# Changes to a minibinder against a dual specificity protein phosphatase

The starting design was a helical minibinder of 92 residues, modelled against a dual specificity protein phosphatase from Gammaproteobacteria.

Target: MDFVTDRLALGNAADAAGPPAAVTALLCVAAELDAPPAGLRFHKVPIIDFRPIPAPLLAEAVDWIEAQGPAERVLVYCNAGVGRSTSVVVAHLCVAQGMGFGQAVEFVARRRPHMSILPGLLTAIDRVRASRQR

Starting design: DEEDDEGLSPRGRRVRRAARRLGFTQDEQDAIALVAEMDEDVIDLPDFRRALSRIARKRGFSSARALYRFLLRQARRERRYYRRARRRRLAQ

This is the structural model for those sequences.
Amino acid sequence: MDFVTDRLALGNAADAAGPPAAVTALLCVAAELDAPPAGLRFHKVPIIDFRPIPAPLLAEAVDWIEAQGPAERVLVYCNAGVGRSTSVVVAHLCVAQGMGFGQAVEFVARRRPHMSILPGLLTAIDRVRASRQR
Amino acid sequence: DEEDDEGLSPRGRRVRRAARRLGFTQDEQDAIALVAEMDEDVIDLPDFRRALSRIARKRGFSSARALYRFLLRQARRERRYYRRARRRRLAQ
């Protein structure tokens, strides 16, 4: 598990099953995973690995992270913690915090060097941005 | 099984495909593919750096080299996935 910002962490399924005390909320972004046994605040966006994230699902994930407020520390996780979770966090940095795509990718990669991102993410981010400006 | 990419080197095909799948524009893909046909040392030449630097600046990458290395890394990982996904489809 790696904190990307003071309030946002990336991890795998094992991290979600036993999160550190600093984590106050969990966002599952893996379709195949069930909710962990912890009683923390929880949301699931069922993203399929190695496939484009539909813009509505990406928006749901970004909106949920943003809705947790500045006091919450959210763990975004998928099975391995290097594809779907990293894609959602890159999108959040772009959409909610105004980073450029490359800026967000480099920011996450510096903290999680083995990260990758799902296909179509640049297009999905642009669609989410466009929908929010309406 | 895209035969249009057979005119590029294996590296050029992988990098162009990764850029296409991520959602880069056609003009960006063409510029990226041109640089990907070259050795890593060539990317430091002013003309090639300028072509990628415009894309890197537009997309928020710190440098042309950072953009290229990201695409190369992404392409390598996507190739491994694509082979596994094809095998799983045939097994179904």

The end of the binder's first helix lay against target residues I117 to L122. Binder residues R59 to S62, running from helix 4 into a loop, met the target helix carrying F101 to E106. The binder's fifth helix stretched from that helix past the target loop around S116 to target F50.

All structures and effects on binding were computed predictions, not measurements. Each candidate was compared with the working design, the best found up to that point.

## F61Q

Binder F61, in the loop after helix 4, rested against target F101, G102 and E106. With F61Q, the binder was predicted to rank far below the working design. No reliable pose emerged. The flexible, polar glutamine probably could not replace a flat, nonpolar ring against the target helix.

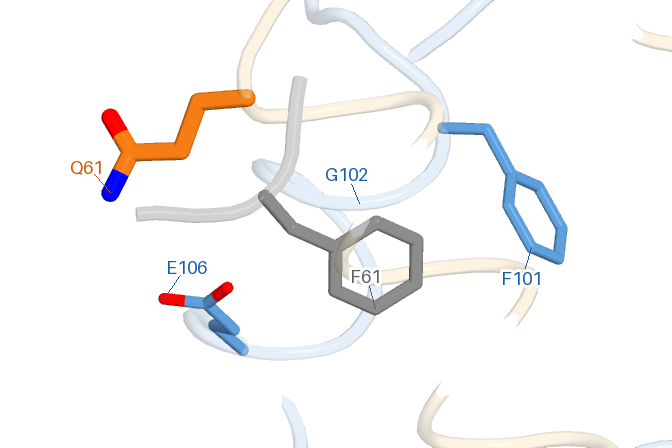
F61Q laid onto the earlier design's pose, with the old side chain in gray, the new one in orange and target F101, G102 and E106 in blue. Dashes in these pictures mark polar contacts in a single prediction; some don't hold up in repeat predictions, and the text doesn't count them.

## Q74K and Y81H

In binder helix 5, Q74 hydrogen-bonded to the backbone of target I117, and Y81 packed against target F50. Carrying Q74K and Y81H, the modelled complex appeared less stable than the working design's. Its pose was uncertain. Either the added charge or the smaller, more polar ring could have been responsible.

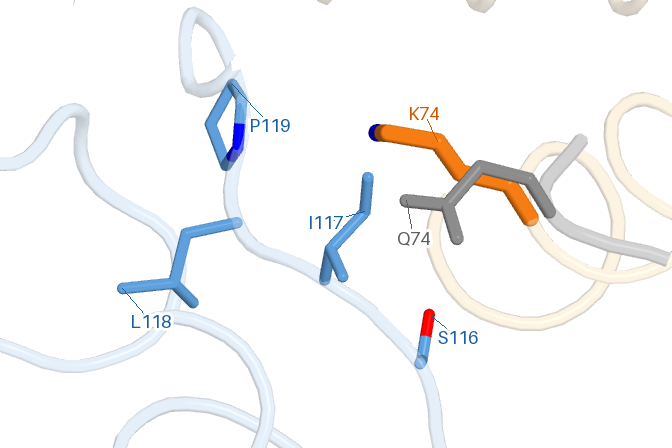
Q74K with target S116, I117, L118 and P119.

## F61R

Arginine replaced binder F61, the ring lying on target F101, G102 and E106. The change greatly weakened predicted affinity, and the binder could not be placed with confidence. Although arginine might pair with target E106, a long, charged side chain seemed a poor substitute for the ring's packing.

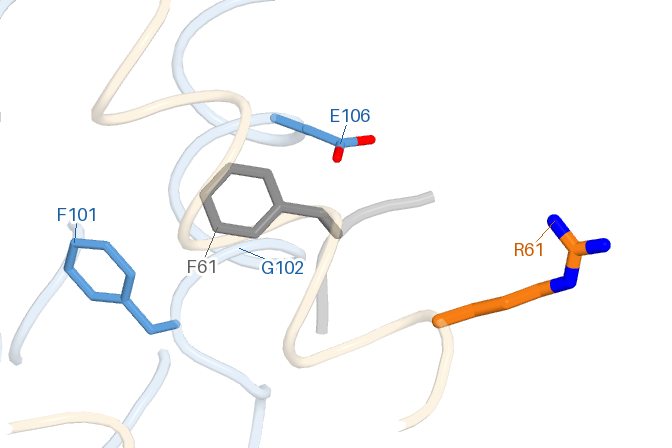
F61R laid onto the earlier design's pose, with target F101, G102 and E106.

## F61H

Histidine put a different ring at binder position 61, where phenylalanine met target F101, G102 and E106. With F61H, the binder likely ranked below the working design. No dependable pose was found, suggesting that a smaller, polar ring did not supply the fit this surface needed.

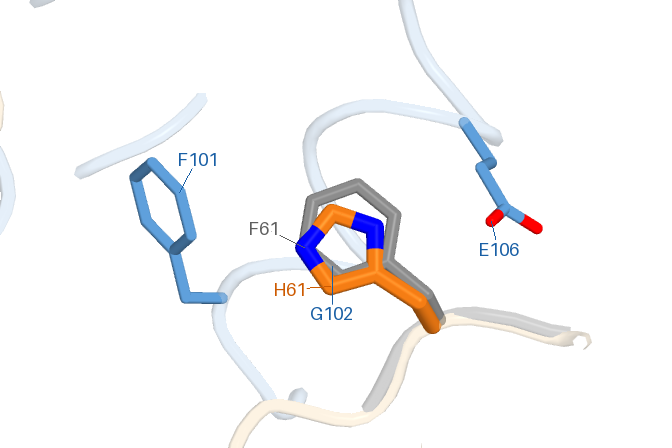
F61H with target F101, G102 and E106.

## Q74V

Binder Q74, hydrogen-bonded to the backbone of target I117, became valine. The predicted complex appeared about as stable as the working design's, and the change was not kept. V74 only grazed target S116 and I117, while binder R73 gained a hydrogen bond to the backbone of target M115. The glutamine's bond was apparently dispensable or compensated.

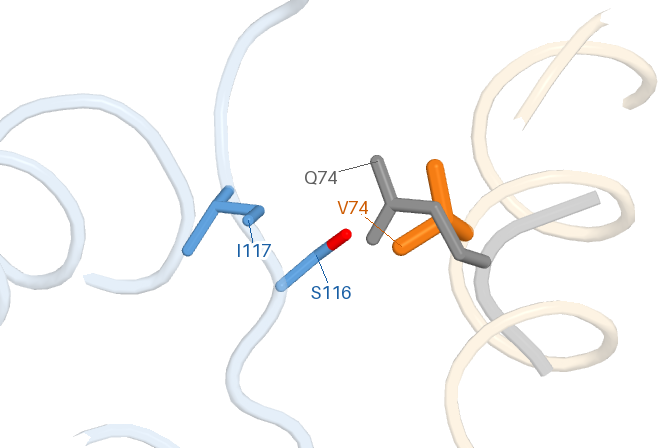
Q74V with target S116 and I117.

## R21L

R21, in binder helix 1, formed a main-chain hydrogen bond with the backbone of target G120. R21L left predicted affinity essentially as it was and was not adopted. Leucine kept that bond, and binder R84 came to rest on target F50. A contact between backbones probably explained the tolerance for a different side chain.

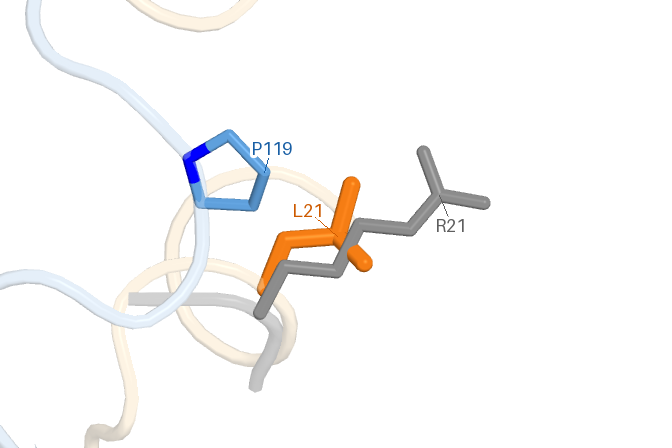
R21L with target P119.

## G23P

Binder G23, in the loop after helix 1, lightly brushed target L122 and T123. With G23P, the binder likely ranked alongside the working design, which stayed unchanged. Proline packed on target L122, and binder R21, F61 and A66 gained packing. However, binder L22 and F24 lost contacts with target L122, and binder R59 lost its backbone bond to target F101. The gains and losses may have cancelled.

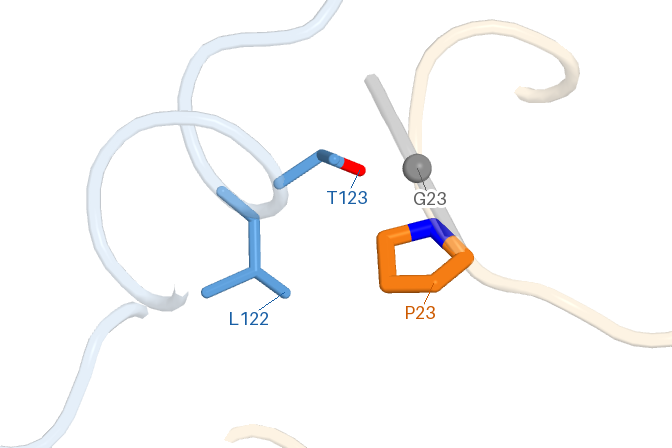
G23P with target L122 and T123.

## L22R and Y81L

Binder L22 packed on target I117 and shared a backbone hydrogen bond with target L122, while binder Y81 lay against target F50. Carrying L22R and Y81L, the computed complex appeared less stable than the working design's. No trustworthy pose was obtained. A bulky charge near target I117 or the missing ring at target F50 could each have contributed.

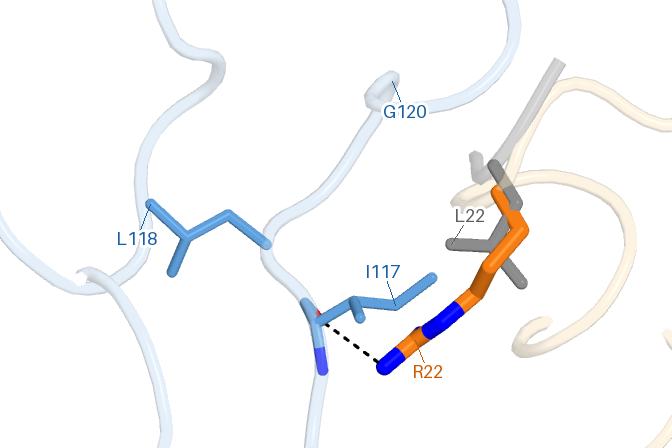
L22R with target I117, L118 and G120.

## L22Q and R77M

Binder L22 contacted target I117 and L122. Binder R77, in helix 5, hydrogen-bonded to the backbone of target H114 and packed on target S116. Together, L22Q and R77M improved predicted affinity, and this candidate became the working design.

Q22 packed on target I117 and P119 and hydrogen-bonded to the backbones of target L118 and L121. M77 packed on target F50 and S116. An uncharged amide can satisfy exposed backbone groups in a loop, and methionine can mould itself to an aromatic ring. Both plausibly helped, but neither was tested alone.

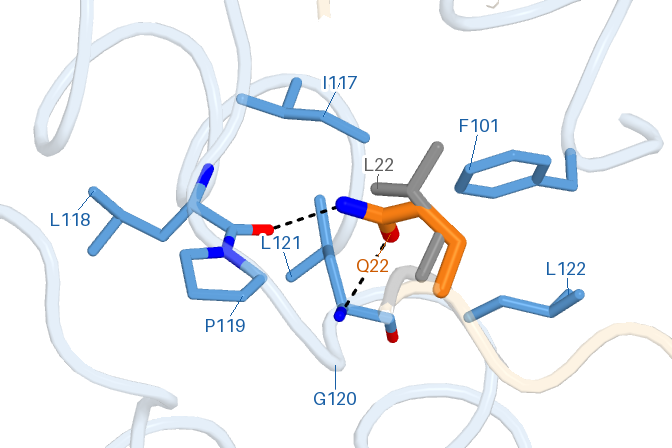
L22Q with target F101 and I117 through L122.

## F24L and R84N

Binder F24, in the loop after helix 1, packed on target L122, and binder R84, in helix 5, on target F50. With F24L and R84N, the binder was expected to rank below the working design. L24 scarcely reached target L122, and N84 made no consistent contact. Binder Q22 and M77 also lost packing on target P119 and F50, respectively. Smaller side chains probably loosened both ends of the interface, though their separate effects were unknown.

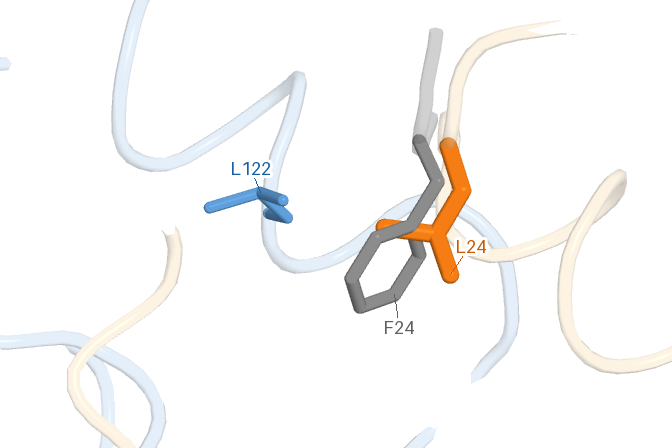
F24L with target L122.

## R21K

Lysine replaced binder R21, whose backbone bonded to target G120. The modelled complex appeared as stable as the working design's, so arginine was retained. K21 preserved the bond and packed on target P119, and binder R73 packed on target M115. As with leucine, the backbone seemed to matter more than the side chain.

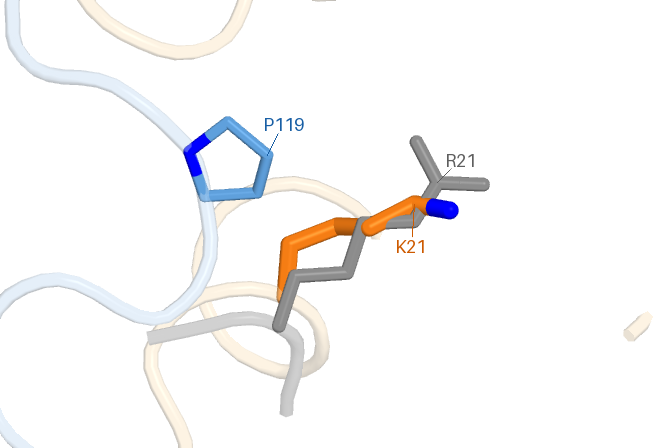
R21K with target P119.

## F61L and A66N

Binder F61 lay on target F101, G102 and E106, and binder A66, in helix 5, made only slight contact with target E106. Combining F61L and A66N sharply weakened predicted affinity and left no reliable pose. Losing the ring was a plausible cause, given the earlier results at position 61, but the larger asparagine could also have crowded the target helix.

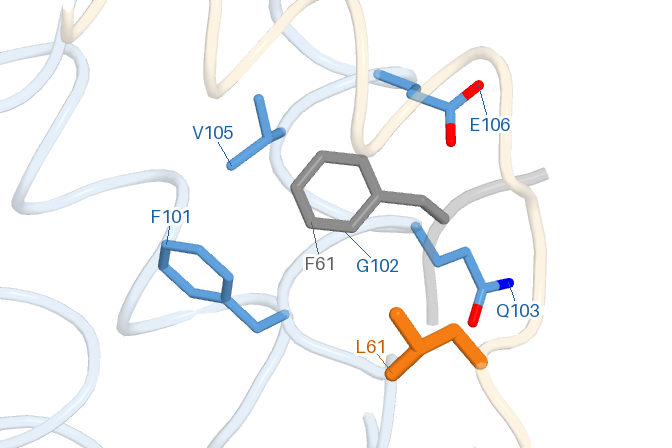
F61L laid onto the earlier design's pose, with target F101, G102, Q103, V105 and E106.

## F70M

F70, in binder helix 5, packed against a nonpolar patch of target F101, V105 and I117. With F70M, the binder likely ranked above the working design, and the change was carried forward.

M70 touched target V105 and I117 but not F101. Binder F61 gained packing on target V105, and binder R73 on target H114. Binder R59 lost its packing on target L122, and binder Q74 its bond to target I117. The slimmer, flexible methionine may have let the neighboring F61 settle more closely while still covering the patch.

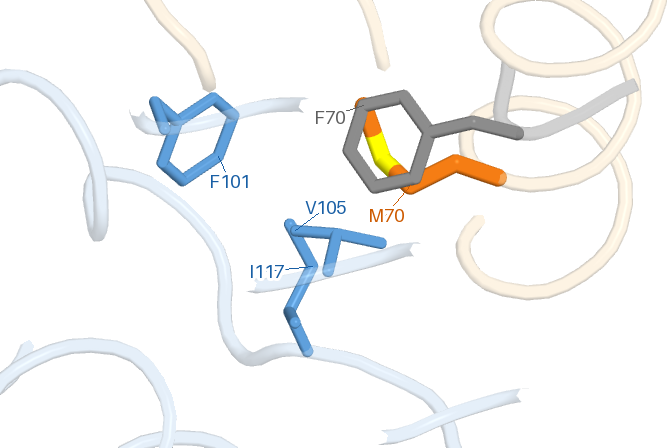
F70M with target F101, V105 and I117.

## E78F

Binder E78, in helix 5, only skimmed target F50 and P119. Carrying E78F, the predicted complex appeared less stable than the working design's. F78 packed on target F50, L118 and P119, and binder R59 and Y82 gained contacts. However, binder R21 lost its hold on target P119 and G120, and binder Q22 its bond to target L118. The ring's packing seemed to come at the expense of helix 1.

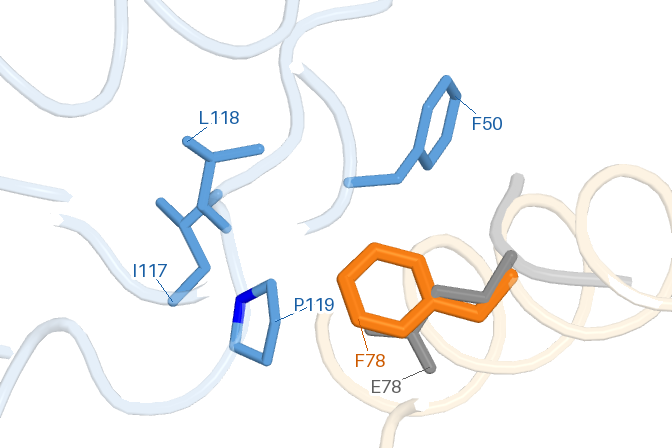
E78F with target F50, I117, L118 and P119.

## F61W

Tryptophan replaced binder F61, which now covered target F101, G102, V105 and E106. The change markedly weakened predicted affinity. W61 touched the same residues, and binder R59 and M70 gained packing on target L122 and M115, respectively. The contacts did not explain the decline, although the larger ring may have fitted with strain.

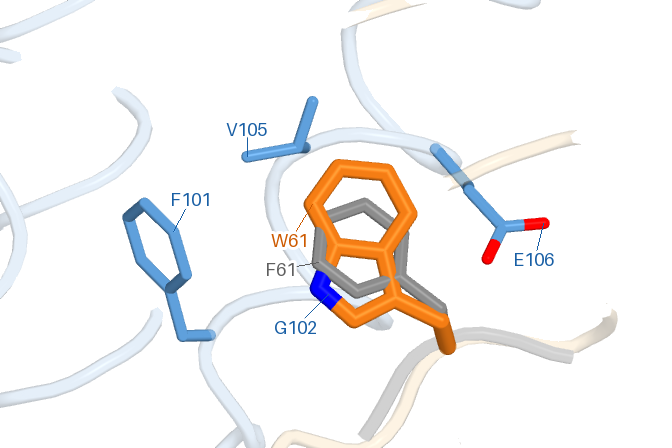
F61W with target F101, G102, V105 and E106.

## Q22L and E78L

Binder Q22 bonded to the backbones of target L118 and L121 and packed on target P119, while binder E78 lay at the fringe of target F50 and P119. With Q22L and E78L, the binder was predicted to rank far below the working design.

L22 resumed its original contacts with target I117 and L122, and L78 had no lasting contact. Binder R59 and Q74 regained earlier interactions, but binder R21, F61 and A66 lost packing. Removing the glutamine's hydrogen bonds probably hurt, though E78L may have shared the responsibility.

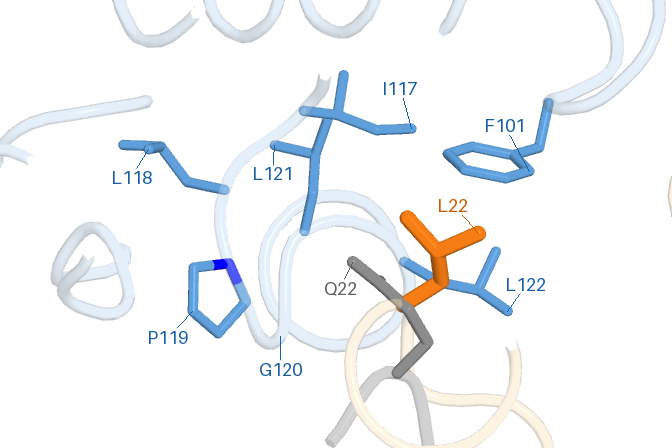
Q22L with target F101 and I117 through L122.

## F61H

Histidine was tried at binder position 61 alongside Q22, M70 and M77, where phenylalanine packed on target F101, G102, V105 and E106. The computed complex appeared much less stable than the working design's, and its pose was uncertain. The changes adopted elsewhere apparently had not relieved the dependence on phenylalanine.

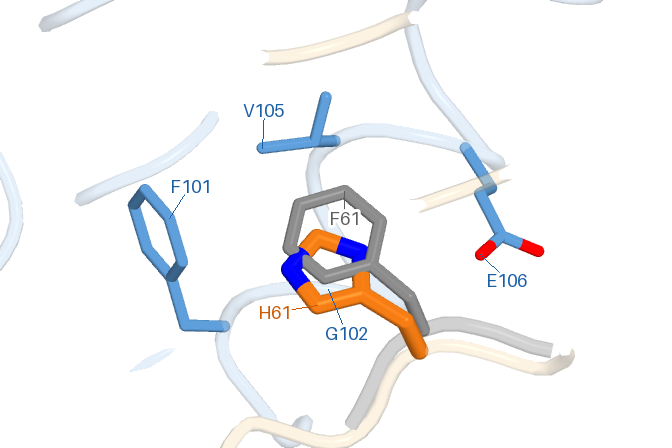
F61H with target F101, G102, V105 and E106.

## G23D

Binder G23 had no persistent target contact in the working design. G23D improved predicted affinity and was kept.

D23 hydrogen-bonded to target T123. Binder Q22 added a bond to the backbone of target G120, and binder M77 reached target V82, while binder R73 lost packing on target H114 and S116. Aspartate is a short hydrogen-bond acceptor well suited to threonine, and it probably anchored this loop in a way that glycine and proline could not.

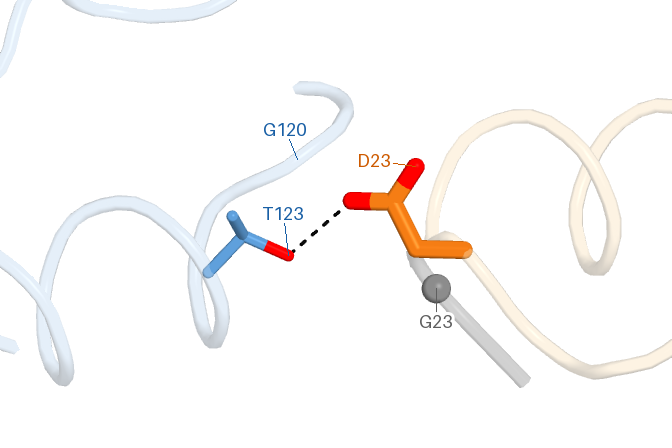
G23D with target G120 and T123.

## E78F

With D23 in place, phenylalanine was substituted for binder E78, which still made only marginal contact with target F50 and P119. The binder likely ranked below the working design. F78 packed on both residues, but binder R21 and Q22 lost bonds to the backbones of target F50 and G120, respectively, and binder M77 lost target V82. Added bulk again seemed to displace more useful contacts.

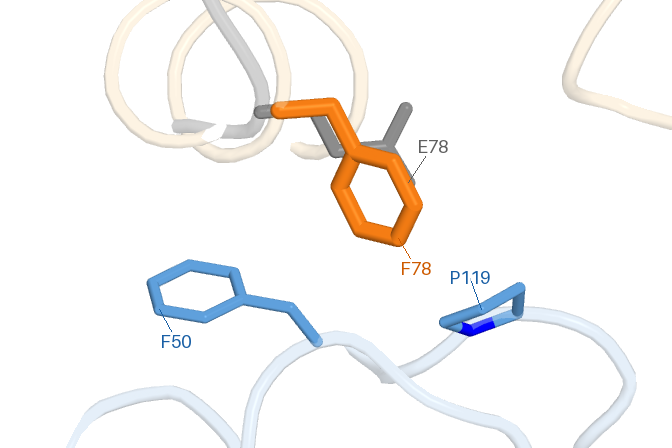
E78F with target F50 and P119.

## The final design

The best design overall carried L22Q, G23D, F70M and R77M. It was predicted to bind far better than the start, with a confidently modelled interface.

Final design: DEEDDEGLSPRGRRVRRAARRQDFTQDEQDAIALVAEMDEDVIDLPDFRRALSRIARKRGFSSARALYRMLLRQARMERRYYRRARRRRLAQ

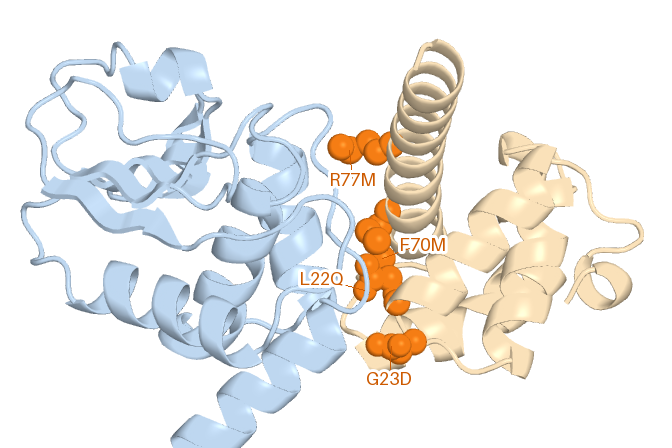
The whole final complex, with the target in pale blue, the binder in pale orange and side chains that differ from the start as orange spheres.

## What the predictions favored

Against the target helix from F101 to E106, the predictions favored phenylalanine at binder position 61. Glutamine, arginine, histidine and tryptophan all fared worse, as did leucine paired with A66N. Around it, binder R59 and G60 bonded to the target backbone and binder S62 to target E106. On target V105 and I117, flexible methionine was preferred to phenylalanine at binder position 70.

Along target L118 to T123, they favored hydrogen-bonding side chains: glutamine at binder position 22 for the exposed backbone, and aspartate at 23 for T123. Binder position 21 tolerated leucine or lysine, and 74 tolerated valine. Near target F50, the favored arrangement had methionine at binder position 77, although its benefit was never separated from that of Q22.

Beyond preserving binder F61, the predictions argued against phenylalanine at binder position 78, where new packing accompanied lost hydrogen bonds from helix 1. More tentatively, they favored retaining binder F24, Y81 and R84, which were changed only in pairs that lowered predicted affinity.